The target is 8-oxo-dGTP diphosphatase from Candidatus Ornithospirochaeta, and the sequence used may represent a single domain of it.

Target sequence: MVERITTAGIAIKDGKVFVAHRIEGGALSGMWEFPGGKNRYGESEEDTLRREYLEELGIDIEVGELFTSFDFTNKDKLYHLKAYFVSHLSTSYSLSVHTETRWVTSQELEKLEMGGSDGKIRSKLVPFLLNS

The starting design was a 72-residue minibinder: SLSPRESLAILEQIHAAQLAEYQRKRAEMVEEAARTGDPRSAREIEKNDDYYGDIGGALAFMMDRQRALIAQ

This is the structural model for those sequences.
């Protein structure tokens, strides 16, 4: 059985959450996501997020507590998704795989086109945002 | 039949060996990429990262399962 750890970062500021729009032409073409990516062997989940944010957005982050985790399958591979709260340590984004970033309210988040795993993060995150 | 502690020890040995091999192989691939300038190198390094990432994920879950059994 093939299994993989993947990560996502949840940044919240002034009641809004950070999302980024993927460049078209890939599997998640035209979809919004919580930035992150696949764990490399020997990397902690925190280090995976720091690396992905630096590579994709050009910023450093502080990794906080685990928000949620769940398993999903894609192309016969089992993914163990770990979504952590993160704090952005810069706002000077340099985008390499995204066309746009946004800070969105829970209402705006519900309207965005998101893939399956990001949609599941959203389903847990929206109630959290409304209750805080 | 192995106890959870015996199983964990074996998995940790496999993990250490696989991690060392991944680190060695990746360093060689990066050095060769720098030396040759071959544009295909990035794809090959990514494939290698995925191969070992899959191994690492599977080992992490197996080890965590044994740790949970030991903690009972």
């Amino acid at each position: 059985m093939v299994e993989r750890i993947t990560t996502a970062g949840i940044a919240i500021k002034d009641g809004k959450v950070f999302v980024a729009h993927r460049i078209e032409g890939g599997a998640l073409s035209g979809m919004w996501e919580f930035p992150g990516g696949k764990n490399r062997y020997g990397e902690s989940e925190e280090d995976t997020l720091r690396r992905e944010y630096l590579e994709e957005l050009g910023i450093d982050i502080e990794v906080g507590e685990l928000f949620t985790s769940f398993d999903f399958t894609n192309k016969d591979k089992l993914y163990h998704l770990k979504a952590y709260f993160v704090s952005h340590l810069s706002t000077s984004y340099s985008l390499s795989v995204h066309t746009e970033t946004r800070w969105v309210t829970s209402q705006e988040l519900e309207k965005l086109e998101m893939g399956g795993s990001d949609g599941k993060i959203r389903s847990k995150l929206v109630p959290f945002l409304l209750n805080s | 039949s192995l106890s959870p502690r015996e199983s964990l020890a074996i998995l940790e040995q496999i993990h250490a060996a696989q991690l060392a091999e991944y680190q060695r192989k990746r360093a060689e691939m990066v050095e060769e990429a720098a030396r040759t300038g071959d544009p295909r190198s990035a794809r090959e390094i990514e494939k290698n990262d995925d191969y070992y990432g899959d191994i690492g994920g599977a080992l992490a879950f197996m080890m965590d399962r044994q740790r949970a059994l030991i903690a009972q």

The site combines strand residues of the target, including Arg4, Lys38, Lys77 and His80, with loop residues Val2, Arg40 and Tyr41. At the start, the binder's first helix lay against Tyr41, while its second faced the strands and also reached the loops. All structures and outcomes here were computed from models of the complex, and none was measured. Each mutant was compared with the working design, meaning the best one up to that point.

## Mutant 1: A60Q

A60Q, in the second helix, was predicted to strengthen binding. The binder's Ala60 had only grazed the target's Ile5, and the glutamine made no lasting contact with the target, so the contacts do not explain the gain. The swap entered the working design.

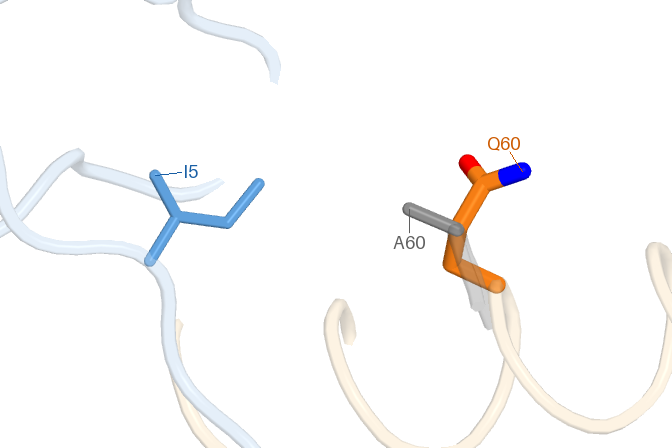
A60Q near the target's Ile5, with the old side chain in gray, the new one in orange and target residues in blue. The close-ups each come from a single predicted structure, whose polar contacts are dashed; only those that persist from model to model count as bonds in the text.

## Mutant 2: L59K

L59K scored below the working design and was dropped. Leu59, in the binder's second helix, had brushed the target's Tyr41, whereas lysine had no consistent partner. Binder Phe61 gained packing against the target's His80, but the leucine may have mattered more, perhaps as hydrophobic support between the helices.

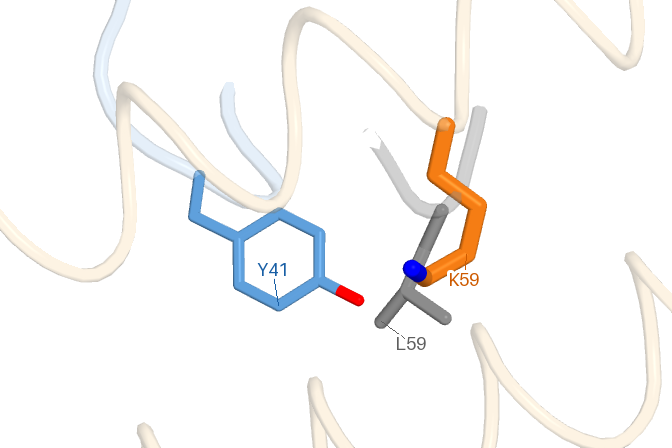
L59K shown with the target's Tyr41.

## Mutant 3: R26V

R26V, in the first helix, was strongly disfavored by the calculation. The binder's Arg26 had sat near the target's Arg40, so removing its positive charge might have relieved a repulsion. Instead, the mutant could not be placed reliably on the target, a result that the known contact does not account for.

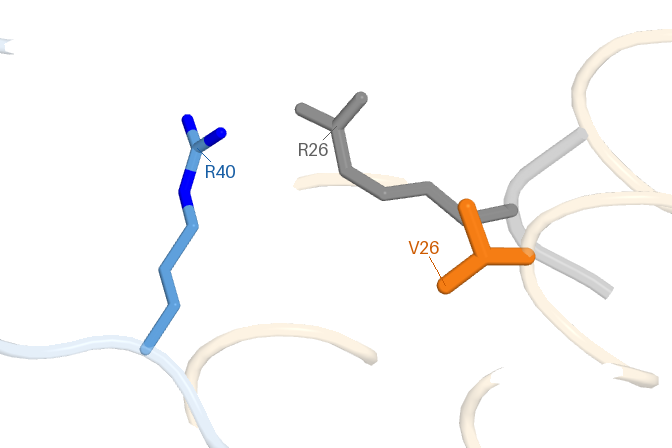
R26V beside the target's Arg40.

## Mutant 4: D50T

With D50T, the design ranked far worse. Asp50, in the binder's second helix, had formed salt bridges with the target's Arg4 and Lys38, plus a backbone hydrogen bond with Arg4. The threonine mutant had no dependable binding mode, probably because a neutral side chain could not pair with those two positive charges.

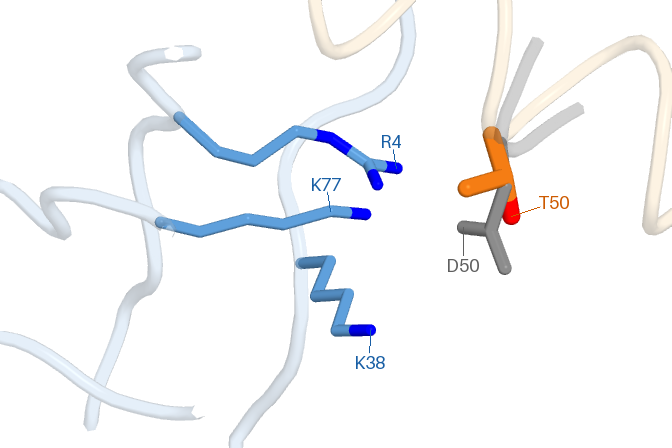
D50T with the target's Arg4, Lys38 and Lys77.

## Mutant 5: D49L + D50Q

D49L + D50Q was expected to be a much weaker binder. The binder's Asp49 had packed against the target's Arg40 and formed a salt bridge with it, so these swaps removed the acidic partners of Arg4, Lys38 and Arg40 at once. No convincing complex emerged. Lost charge pairing was the likely cause, though the blame could not be divided between the swaps.

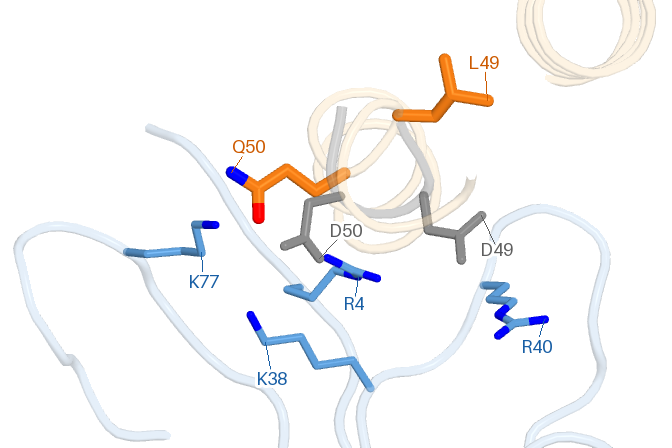
D49L + D50Q facing the target's Arg4, Lys38, Arg40 and Lys77.

## Mutant 6: H15E + A27E

H15E + A27E, both in the first helix, scored far below the working design. The binder's His15 had packed on the target's Tyr41 and made two hydrogen bonds with it. Glutamate kept the packing and the backbone bond but lost the other, while binder position 27 had no regular target contact either way. The missing bond was a plausible cause, but neither swap was tested alone.

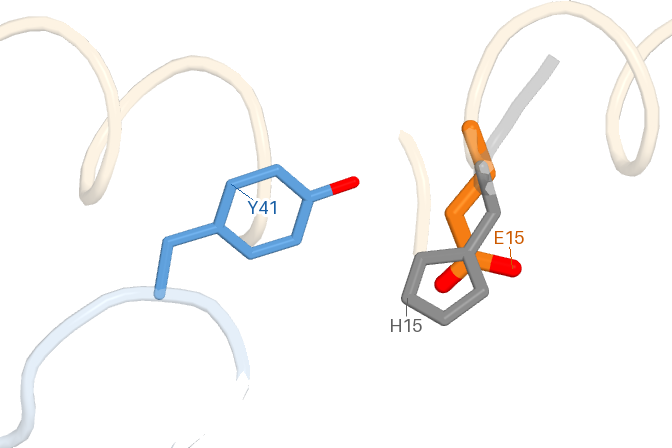
H15E next to the target's Tyr41.

## Mutant 7: R26W + G53K

The calculation heavily disfavored R26W + G53K, and the mutant's position on the target was uncertain. Tryptophan replaced the binder arginine near the target's Arg40. In the second helix, Gly53 had lightly touched the target's Arg4 and Tyr41, and a lysine there may have been too large. Since position 26 had already proved sensitive, either swap could have been responsible.

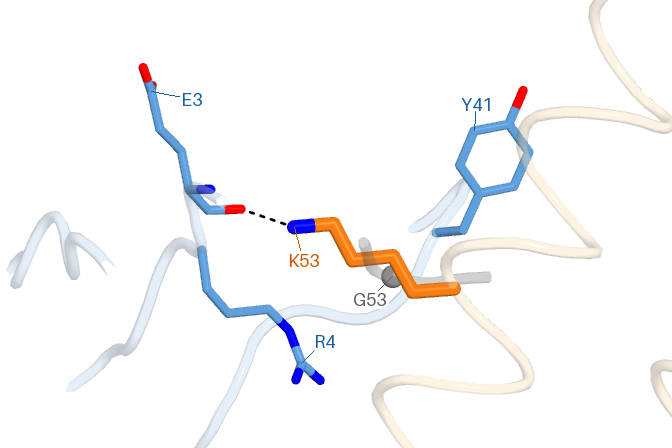
G53K with the target's Glu3, Arg4 and Tyr41.

## Mutant 8: D50E

D50E ranked about level with the working design and was not kept. The binder's new glutamate preserved both salt bridges to the target's Arg4 and Lys38, though the backbone hydrogen bond with Arg4 disappeared. Set beside D50T, this suggested that negative charge mattered more here than exact side-chain length.

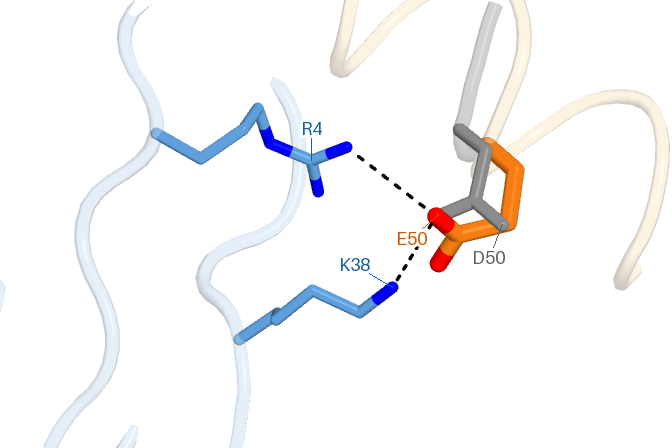
D50E alongside the target's Arg4 and Lys38.

## Mutant 9: Y22R

Y22R was predicted to weaken binding sharply. Tyr22, in the binder's first helix, had packed against the target's Tyr41, and with arginine the model settled on no trustworthy arrangement. A flexible, charged side chain was presumably a poor substitute for an aromatic ring against that tyrosine.

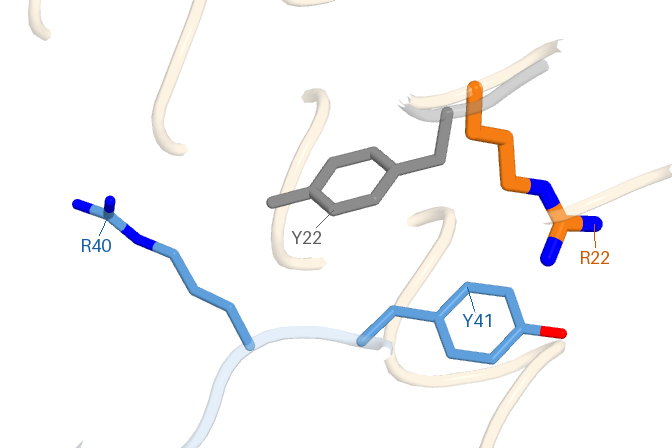
Y22R, laid onto the earlier design's pose, with the target's Arg40 and Tyr41.

## Mutant 10: Y22A + D49E

Y22A + D49E also ranked much worse, with no reliable placement. Alanine removed the binder ring that had rested on the target's Tyr41, while glutamate lengthened the acid that had paired with the target's Arg40. Losing the ring fitted the Y22R result, but the effect of D49E alone remained unknown.

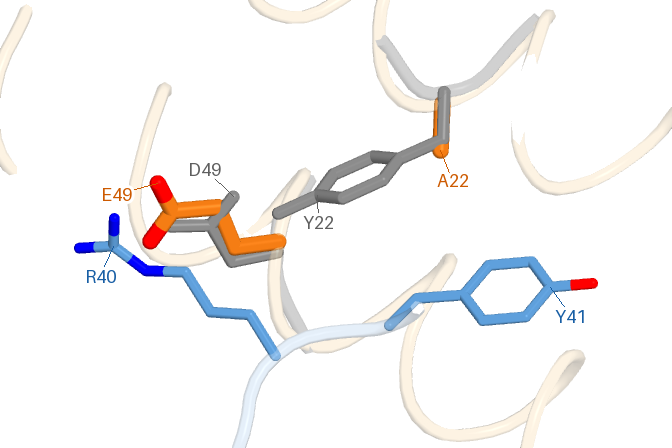
Y22A + D49E, superposed on the earlier design's pose, near the target's Arg40 and Tyr41.

## Mutant 11: L19Y + G53D

L19Y + G53D scored well below the working design and yielded no credible complex. Leu19, in the binder's first helix, had packed on the target's Tyr41, and Gly53 had lain just against Arg4 and Tyr41. Both swaps added bulk around the same target tyrosine, so crowding was possible at either position.

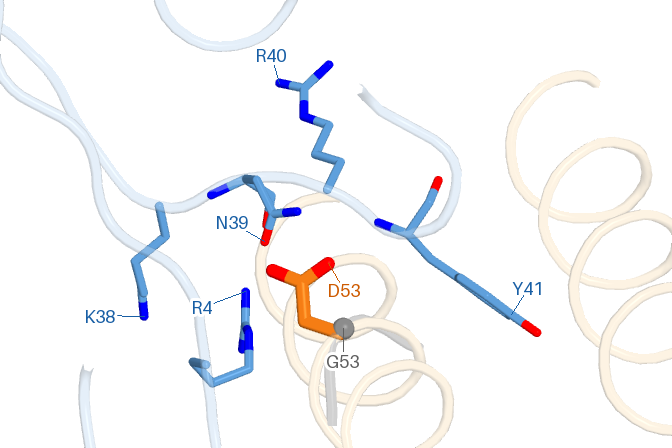
G53D, laid onto the earlier design's pose, with the target's Arg4, Lys38, Asn39, Arg40 and Tyr41.

## Mutant 12: L19R

L19R was expected to bind far more weakly. Like the leucine, the binder's new arginine packed on the target's Tyr41, and it also reached Gly42. The added contact did not help, which suggested that a compact hydrophobic side chain suited this spot better than a long charged one.

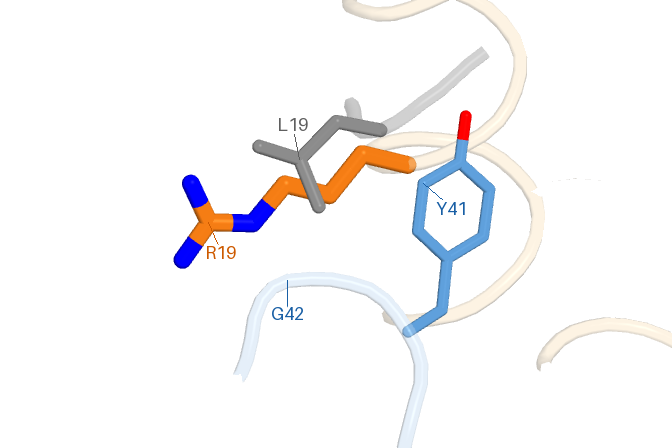
L19R against the target's Tyr41 and Gly42.

## Mutant 13: Q18S + R40N

Q18S + R40N was favored by the calculation, and both swaps were carried forward. In the first helix, Ser18 packed on the target's Tyr41 just as Gln18 had. The binder's own Arg40, in the second helix, had no stable target contact, nor did the asparagine. Shedding a positive charge may have suited this basic site, but the contacts offered no explanation and neither swap could be credited alone.

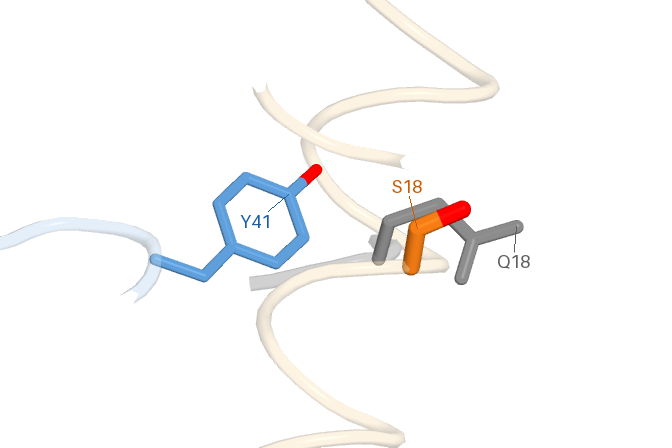
Q18S beside the target's Tyr41.

## Mutant 14: R26Y + D50F

R26Y + D50F ranked far worse than the updated working design, and no binding mode could be trusted. Aromatic rings replaced the binder arginine near the target's Arg40 and the aspartate that had bridged Arg4 and Lys38. Each position had already fared badly with a neutral swap on its own, so both may have contributed.

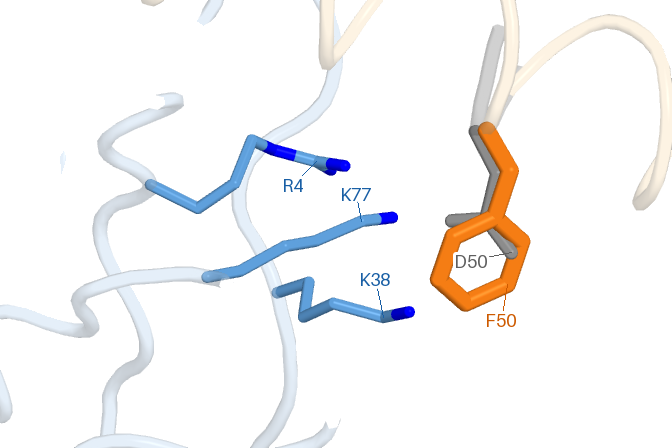
D50F, superposed on the earlier design's pose, with the target's Arg4, Lys38 and Lys77.

## Mutant 15: L19W

For L19W, the prediction was much weaker binding. Tryptophan kept the leucine's packing on the target's Tyr41 and extended to Gly42, as arginine had. Two chemically different large side chains had now given similar results, pointing to limited room at binder position 19.

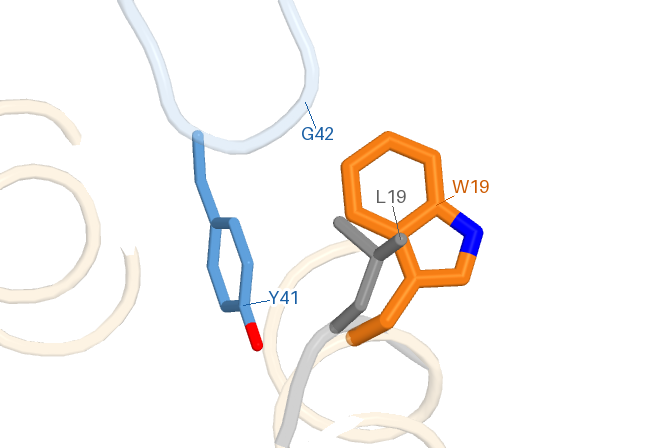
L19W against the target's Tyr41 and Gly42.

## Mutant 16: G57Y

G57Y scored above the working design and was adopted. Gly57, in the binder's second helix, had made only glancing contact with the target's Glu3. Tyrosine packed against Glu3, Arg4, Ile5 and His80 and formed hydrogen bonds with Glu3 and His80, while binder Phe61 lost its packing on Glu3. The ring apparently filled open space over the strands, where it could also find polar partners.

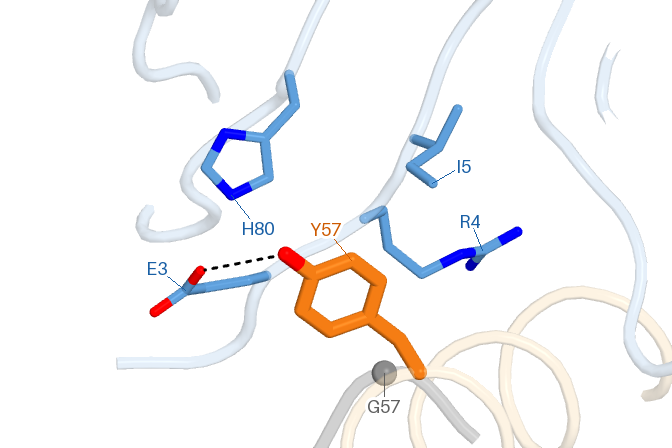
G57Y with the target's Glu3, Arg4, Ile5 and His80.

## Mutant 17: Q23R

Q23R left predicted binding essentially unchanged and was not retained. Gln23, in the binder's first helix, had no persistent target contact, and arginine only skimmed the target's Gly42. The position seemed to lie at the rim of the interface.

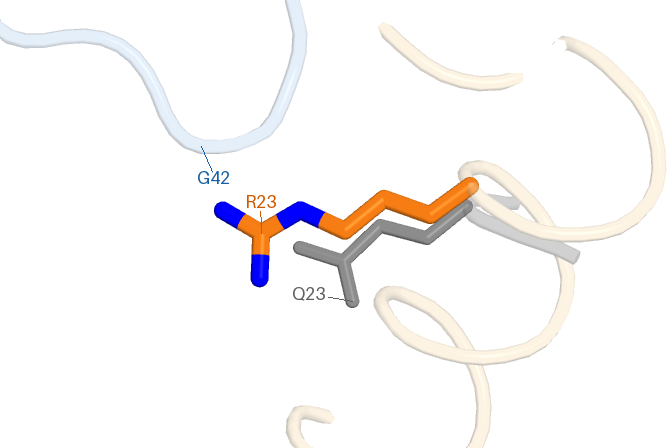
Q23R near the target's Gly42.

## Mutant 18: E32A

E32A scored about the same as the working design, which stayed as it was. Neither glutamate nor alanine at this first-helix position engaged the target, consistent with a charge that played little part in the interface.

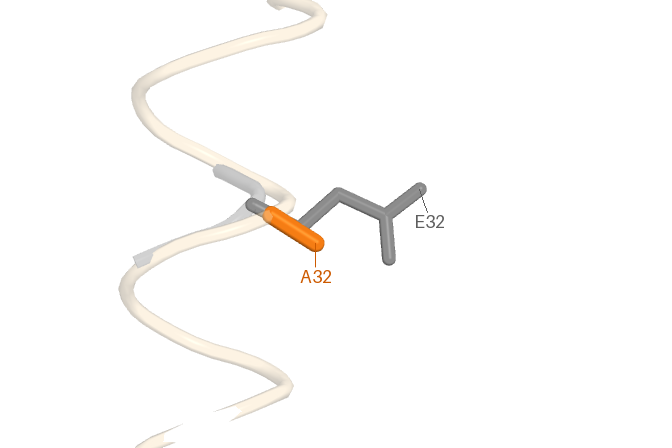
E32A, with no target residue close enough to be drawn.

## Mutant 19: G53E

G53E was strongly disfavored in the calculation, and the mutant could not be positioned with confidence. Binder Gly53 had sat close to the target's Arg4 and Tyr41, where an acid might have paired with the arginine. This single swap, together with the double mutants carrying lysine or aspartate, suggested too little space for these side chains whatever their charge.

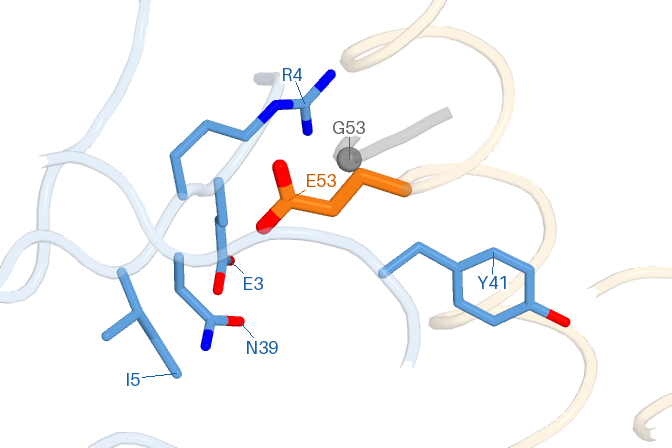
G53E with the target's Glu3, Arg4, Ile5, Asn39 and Tyr41.

## The resulting design and what the target wants

The best design overall was mutant 16, carrying Q18S + R40N + G57Y + A60Q. It ranked far better than the start, and its interface was predicted with confidence.

Final sequence: SLSPRESLAILEQIHAASLAEYQRKRAEMVEEAARTGDPNSAREIEKNDDYYGDIGYALQFMMDRQRALIAQ

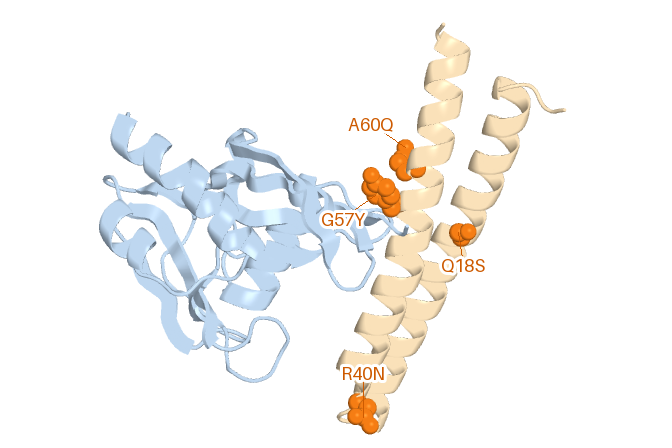
The final complex, with the target in pale blue, the binder in pale orange and side chains that differ from the start as orange spheres.

The predictions favored a binder that surrounds the target's Tyr41, here with His15, Ser18, Leu19, Tyr22 and Tyr52. They pointed to an aromatic ring at binder position 22, a compact hydrophobic side chain at 19 and, less certainly, a hydrogen-bonding histidine at 15.

The target's basic residues were met by binder acids: Asp49 for Arg40, Asp50 for Arg4 and Lys38, and Asp54 for Arg4 and Lys77, with additional packing on Val2. The evidence was clearest at position 50, where aspartate and glutamate ranked alike. Asp49 was never changed alone, and Asp54 was never changed. Tyrosine was favored at binder position 57, covering the target's Glu3, Arg4, Ile5 and His80.

The calculations argued against neutralizing binder position 50, enlarging Leu19, or replacing Tyr22 or Gly53. They also favored keeping Leu59 despite its slight contact, and Arg26 despite its like-charged neighbor on the target. Of the two glycines tested, only Gly57 appeared to have room for a large side chain.